# Designing a minibinder against a Desulfoluna 8-oxo-dGTP diphosphatase

The target is 8-oxo-dGTP diphosphatase from Desulfoluna, a type of enzyme that breaks down an oxidized nucleotide before it can enter DNA. The site spans one face of a helix, nearby strands and adjoining loops.

Target sequence: MLTVAAALIRKEDKILVARHRPGTRHAGRWEFPGGKVEAGETPEEAIVREIQEELGILTTVSAFFGESIAHTETSDIRLLVFELAWDSGDLAPTDHDRIDWVRPEDLLSYDLLEPDQPIARQYMDREEPQAS

Starting binder, a helical design of 76 residues: MTEEELKRLLEEMSMPEGREFMFELIEEFKKSKDEEDRRQAKSLEILVKNMGNNEKTFRMLQREIPKLLRRIKARQ

Structure prediction before any mutation:
Amino acid sequence: MLTVAAALIRKEDKILVARHRPGTRHAGRWEFPGGKVEAGETPEEAIVREIQEELGILTTVSAFFGESIAHTETSDIRLLVFELAWDSGDLAPTDHDRIDWVRPEDLLSYDLLEPDQPIARQYMDREEPQAS
Amino acid sequence: MTEEELKRLLEEMSMPEGREFMFELIEEFKKSKDEEDRRQAKSLEILVKNMGNNEKTFRMLQREIPKLLRRIKARQ
């Protein structure tokens, strides 16, 4: 079982999604950014570190959102998802070639990785459309 | 000490000196009565612990730690 932390980073009513750069295993597909939880760190520590490494920004964990378990050919992945507040910094992606800010209702129009799809659905359900 | 004074002080330090001083500042920030200040201090601490020889991270911390100081002082 591999534990991965991922981030829901909100800016106003939109959520950050990131596209994997060419030449990677998931090239052209989108995710909520994150990475493996390493030995000796908590998932909350891992996601703050990973977001700074991958996107160059300072964030704080505001809440645990949920988890998703994905079954792969070789191992299970436990995805732990946190809501992060963007405290400061300018986006400087290193592992991704595109960043989009996406309204909840549009998340599933993106080609998200399989583990991220349940998270997108859960988030959309929580953020029901407001009455006109 | 103002945000600008602290920023300039940190810019004059080597990375090992700066790292040690940043830990000292963060321990003071953790004493803030405001929960959000303490959360930001914890996030900054994570970055200081993991900065290693990464000059980009060091420069970010040189900007962000003084900003938290200003915010904490503004509450007093």

The target's helix presents Glu45, Val48, Arg49 and Gln52. A loop through Gly56 and Ile57 leads into the strand from Leu58 to Val61, with Asp87, Ser88 and Gly89 nearby. The binder meets this surface with its third and fourth helices.

All structures and outcomes here are computed predictions rather than measurements, so real binding may differ. Each mutant is made from, and compared with, the best design so far, called the baseline.

## 1. L44F

What happens when the binder's Leu44, in helix 3, becomes phenylalanine?

Result: L44F is inferior by the score and is not kept. Leucine rests against the target's Leu58, pairing two aliphatic side chains, whereas the mutant has no reliably predicted position on the target. Phenylalanine is also hydrophobic, so the difficulty may lie in fitting its broad, rigid ring.

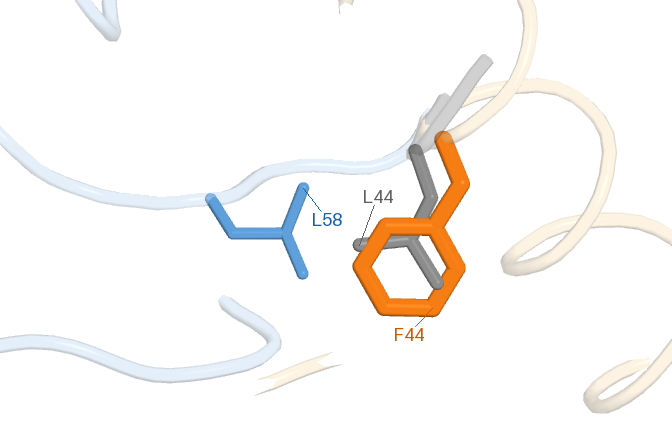
L44F beside the target's Leu58, with the old side chain in gray, the new one in orange and the target residue in blue. Here and below, any dashes link polar atoms that lie close in one sampled model; some don't hold up in repeat predictions, and the text doesn't count them.

## 2. E64Q

How does the binder fare with glutamine in place of Glu64 in helix 4?

Result: Predicted binding is weaker with E64Q, so glutamate stays. It lies against the target's Leu58 and hydrogen bonds to the target's Ser88. Glutamine is similar in size but uncharged, and the mutant's placement is uncertain. The carboxylate may be the better hydrogen bond acceptor here.

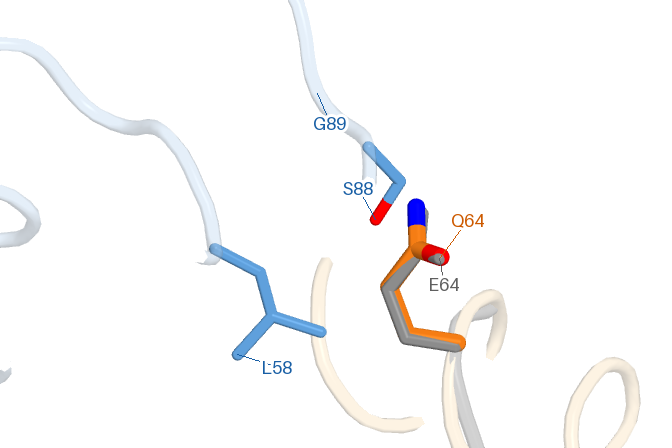
E64Q overlaid on the baseline pose, with the target's Leu58, Ser88 and Gly89.

## 3. L47M

What follows from replacing the binder's Leu47, in helix 3, with methionine?

Result: L47M is expected to reduce affinity and is set aside. Leucine touches the target's Gln52 and Leu58, bridging helix and strand. With methionine, no dependable complex emerges. A compact, branched side chain plausibly fills this space better than a long, flexible one.

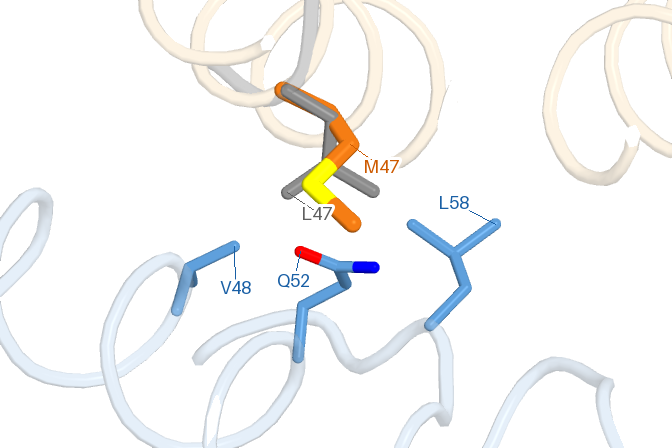
L47M overlaid on the baseline pose, with the target's Val48, Gln52 and Leu58.

## 4. Q40N

What is the effect of shortening the binder's Gln40, in helix 3, to asparagine?

Result: By the score, Q40N is inferior, and the baseline stands. Glutamine reaches the target's Thr60 and Asp87. Asparagine carries the same amide on a chain one carbon shorter and may offer too little packing surface, though the mutant's pose is too uncertain to confirm this.

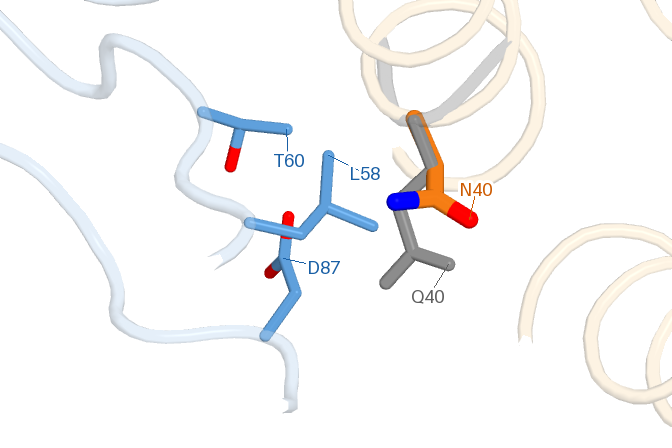
Q40N overlaid on the baseline pose, with the target's Leu58, Thr60 and Asp87.

## 5. S43W

How does tryptophan compare with the binder's Ser43 in helix 3?

Result: S43W gives weaker predicted binding and is dropped. Serine hydrogen bonds to the backbone of the target's Thr59, which requires a close approach to the strand. The mutant cannot be placed with confidence, perhaps because the bulky indole obstructs that approach.

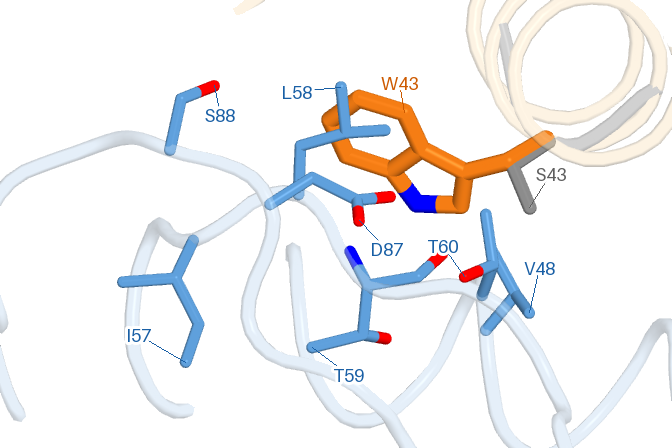
S43W overlaid on the baseline pose, with target residues including Leu58, Thr59 and Thr60.

## 6. S43N

What if the binder's Ser43 becomes asparagine instead?

Result: S43N is inferior by the score, so serine remains. An amide could in principle replace serine's hydrogen bond to the target's Thr59 backbone, but the prediction settles on no clear arrangement. Polarity alone seems insufficient, and side chain length probably matters too.

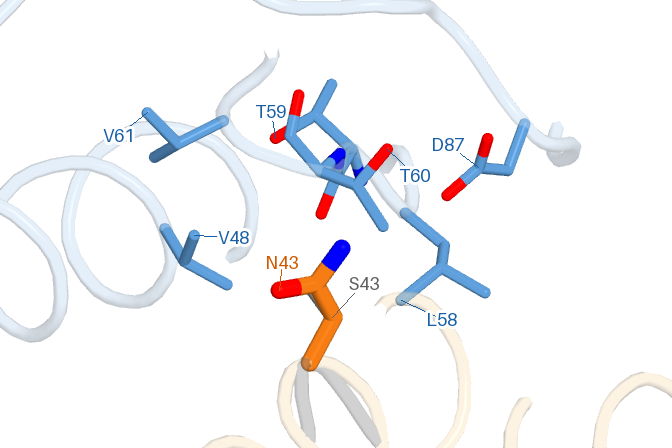
S43N overlaid on the baseline pose, with target residues including Thr59, Thr60 and Val61.

## 7. M60L

What does leucine do in place of the binder's Met60 in helix 4?

Result: Affinity is expected to fall with M60L, which is not retained. Methionine lies against the target's Ile57 and Leu58, while the mutant's contacts cannot be trusted. Leucine is shorter and branches nearer the backbone, so it may not reach across this hydrophobic patch.

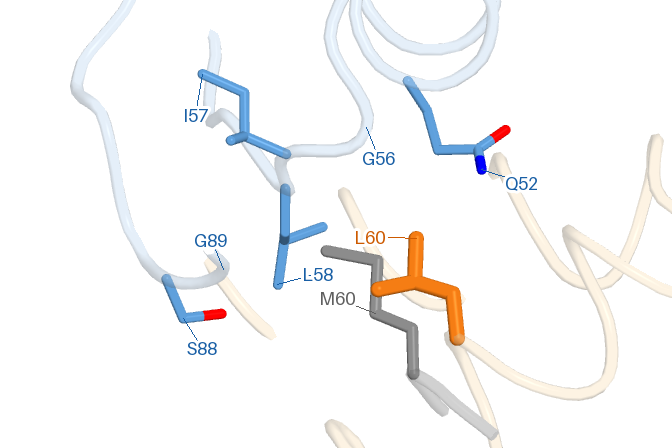
M60L with target residues including Gln52, Gly56, Ile57 and Leu58.

## 8. N50Q

How does the design respond when the binder's Asn50, in helix 3, lengthens to glutamine?

Result: Predicted binding is weaker for N50Q, and the starting design remains the baseline. Asparagine sits against the target's Arg49. The longer amide may fit less neatly there, but without a reliable model of the complex, the cause is unclear.

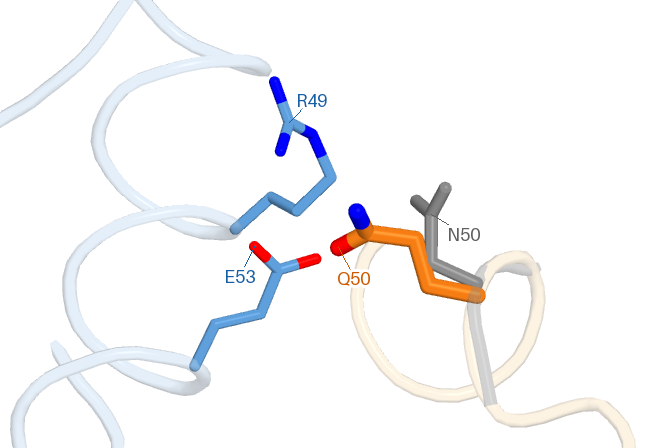
N50Q overlaid on the baseline pose, with the target's Arg49 and Glu53.

## 9. M60F

What happens when the binder's Met60 becomes phenylalanine?

Result: M60F is far superior by the score and becomes the baseline. The ring keeps methionine's contacts with the target's Ile57 and Leu58 and extends to Gln52 and Gly56, covering the region where the target's helix turns into its strand. A broad, flat hydrophobic surface probably suits this spot better than flexible methionine or shorter leucine.

Neighboring contacts shift as well. The binder's Leu47 and Glu64 both lose their packing against the target's Leu58, and Leu47 now meets the target's Val48.

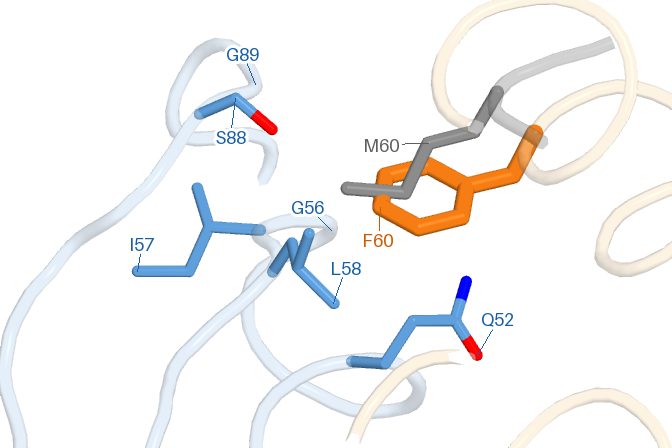
M60F with target residues including Gln52, Gly56, Ile57 and Leu58.

## 10. S43Q

On the M60F baseline, how does glutamine fare in place of the binder's Ser43?

Result: S43Q is expected to reduce affinity greatly and is discarded. Glutamine preserves the hydrogen bond to the target's Thr59 backbone and adds packing against the target's Leu58 and Thr60. Elsewhere, the binder's Leu47 regains the target's Leu58 and the binder's Thr57 settles against the target's Gln52, while the binder's Gln40 loses the target's Asp87.

These contacts do not readily explain so large a decline. Since tryptophan and asparagine also do worse than serine, the position may simply need a small side chain.

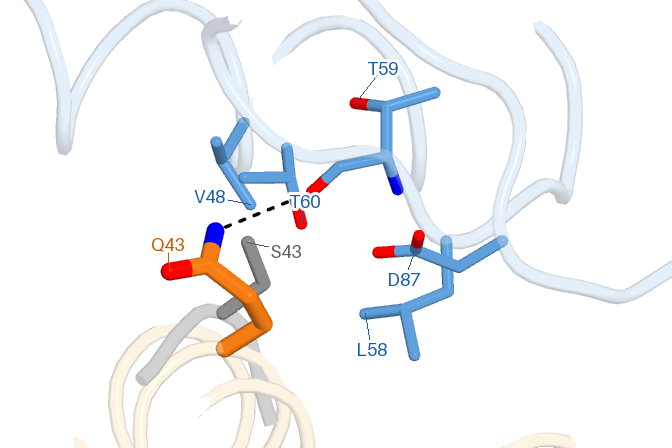
S43Q with the target's Val48, Leu58, Thr59, Thr60 and Asp87.

## 11. L47R

What is the effect of arginine at the binder's Leu47?

Result: Predicted binding is much weaker with L47R, so leucine is kept. In the baseline it nestles against the target's Val48 and Gln52, whereas the mutant has no well-defined bound position. Burying a charge beside valine is probably costly, and the methionine mutant also points to a preference for leucine's compact shape.

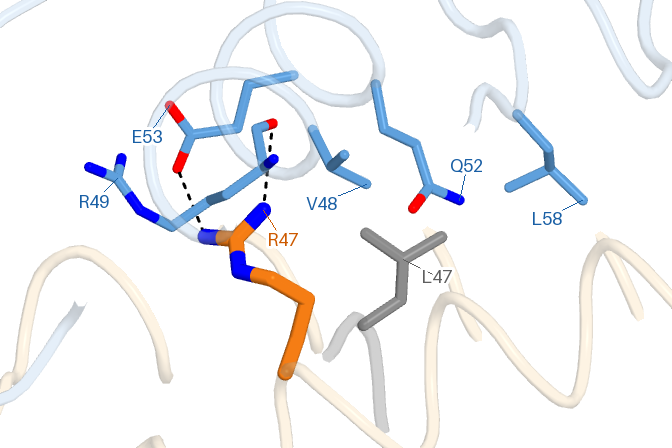
L47R with the target's Val48, Arg49, Gln52, Glu53 and Leu58.

## 12. L44R

What does arginine do in place of the binder's Leu44?

Result: L44R is far inferior by the score, leaving the baseline unchanged. Leucine makes a nonpolar contact with the target's Leu58, and with arginine the binding arrangement becomes uncertain. A long, charged side chain is likely a poor partner for that surface. Taken with L44F, this suggests that both shape and hydrophobicity count.

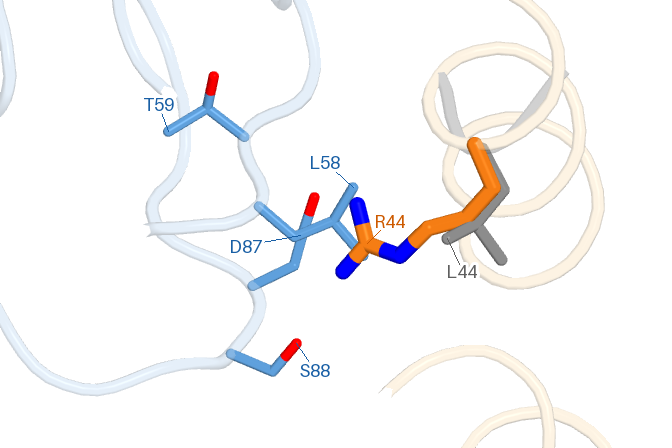
L44R overlaid on the baseline pose, with the target's Leu58, Thr59, Asp87 and Ser88.

## 13. Q40I

How does isoleucine compare with the binder's Gln40?

Result: Q40I is expected to enhance affinity greatly and joins M60F in the baseline. Glutamine touches the target's Thr60 and Asp87, while isoleucine keeps only Asp87. The binder's Leu68 gains contact with the target's Ser88, and the binder's Asn50 parts from the target's Arg49.

Isoleucine cannot hydrogen bond to a carboxylate through its side chain, so the local contact does not explain the gain. Its branched, nonpolar bulk may seat the helices more favorably than either glutamine or asparagine does.

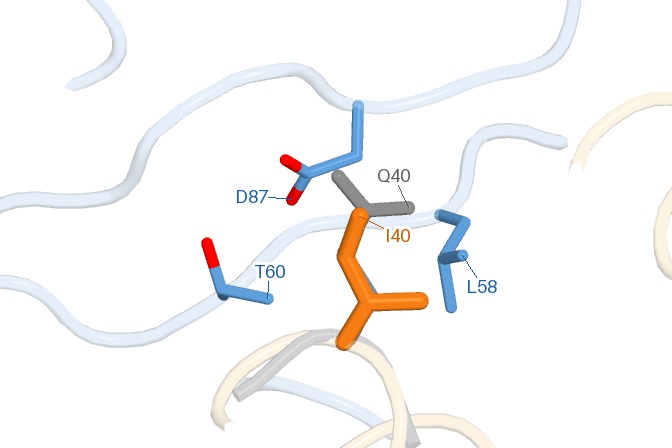
Q40I with the target's Leu58, Thr60 and Asp87.

## 14. I26V

What follows when the binder's Ile26, in helix 2, becomes valine?

Result: I26V weakens predicted binding and is not carried forward. Neither side chain touches the target consistently, so interface contacts offer no explanation. Losing a carbon may loosen the binder's own packing behind its binding helices.

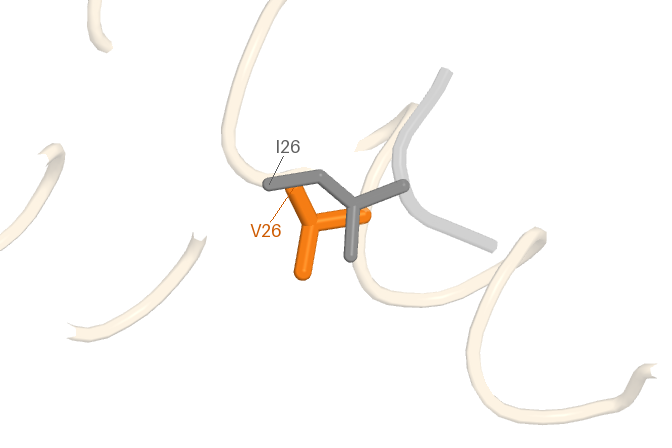
I26V in the binder, with no target residue close enough to be drawn.

## 15. R70Q

How does the binder fare with glutamine in place of Arg70 in helix 4?

Result: R70Q is about level with the baseline by the score and is not adopted. Although this helix forms part of the interface, neither residue makes lasting contact with the target. That probably explains why removing the positive charge matters so little.

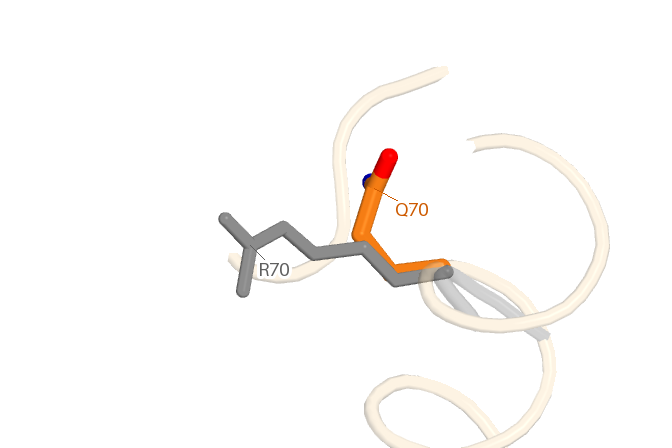
R70Q in the binder, with no target residue near enough to be shown.

## 16. E20A

What happens when the binder's Glu20, in helix 2, becomes alanine?

Result: Predicted binding is essentially unchanged by E20A, and the baseline stands. Neither glutamate nor alanine engages the target steadily, which suggests that this carboxylate contributes little to the interface.

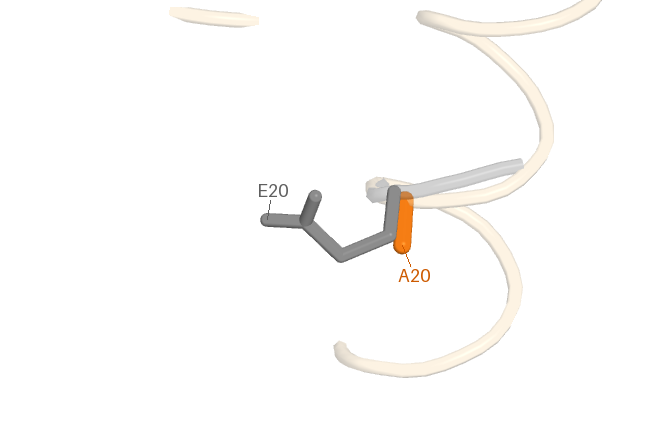
E20A in the binder, with no target residue within drawing range.

## The final design

The best design overall is M60F/Q40I, which is far superior to the start by the score and has a confidently predicted interface.

Final sequence: MTEEELKRLLEEMSMPEGREFMFELIEEFKKSKDEEDRRIAKSLEILVKNMGNNEKTFRFLQREIPKLLRRIKARQ

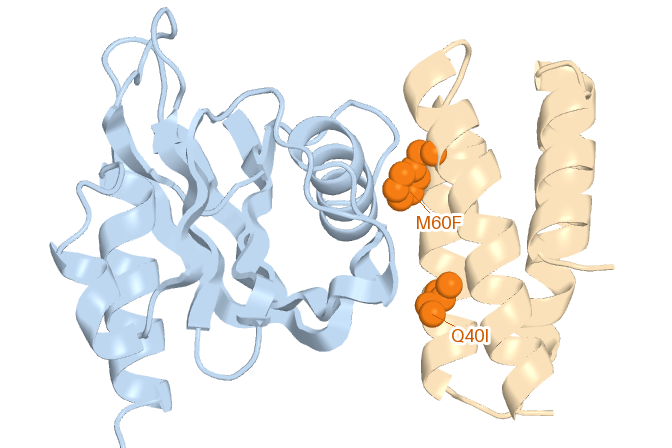
The whole final complex, with the target in pale blue, the binder in pale orange and the M60F/Q40I side chains as orange spheres.

## What this target wants from a binder

The predictions favor a closely fitted hydrophobic center. The binder's aromatic Phe60 covers the target's Gln52, Gly56, Ile57 and Leu58. Compact leucines suit binder position 44, against the target's Leu58, and position 47, against the target's Val48 and Gln52. At binder position 40, beside the target's Asp87, isoleucine is preferred to either amide.

Polar contacts surround this center. The predictions favor the binder's small Ser43, bonded to the target's Thr59 backbone, and its charged Glu64, bonded to the target's Ser88 and the backbone of Gly89.

Other contacts in the final model are untested by replacement. The binder's Arg39 meets the target's Thr60, its Ile46 lies against the target's Glu45 and Val48, its Lys49 forms a salt bridge with that Glu45, and its Thr57 hydrogen bonds to the target's Gln52. The binder's Leu68 touches the target's Ser88, while its Glu36 lies near the target's Asp87, a possible source of repulsion.

The predictions disfavor enlarging the binder's Ser43, neutralizing its Glu64, lengthening its Asn50 or trimming its Ile26, and they weigh heavily against arginine at either of the leucine positions 44 and 47. They also distinguish among hydrophobic shapes: phenylalanine is preferred to leucine at binder position 60, while the reverse holds at position 44.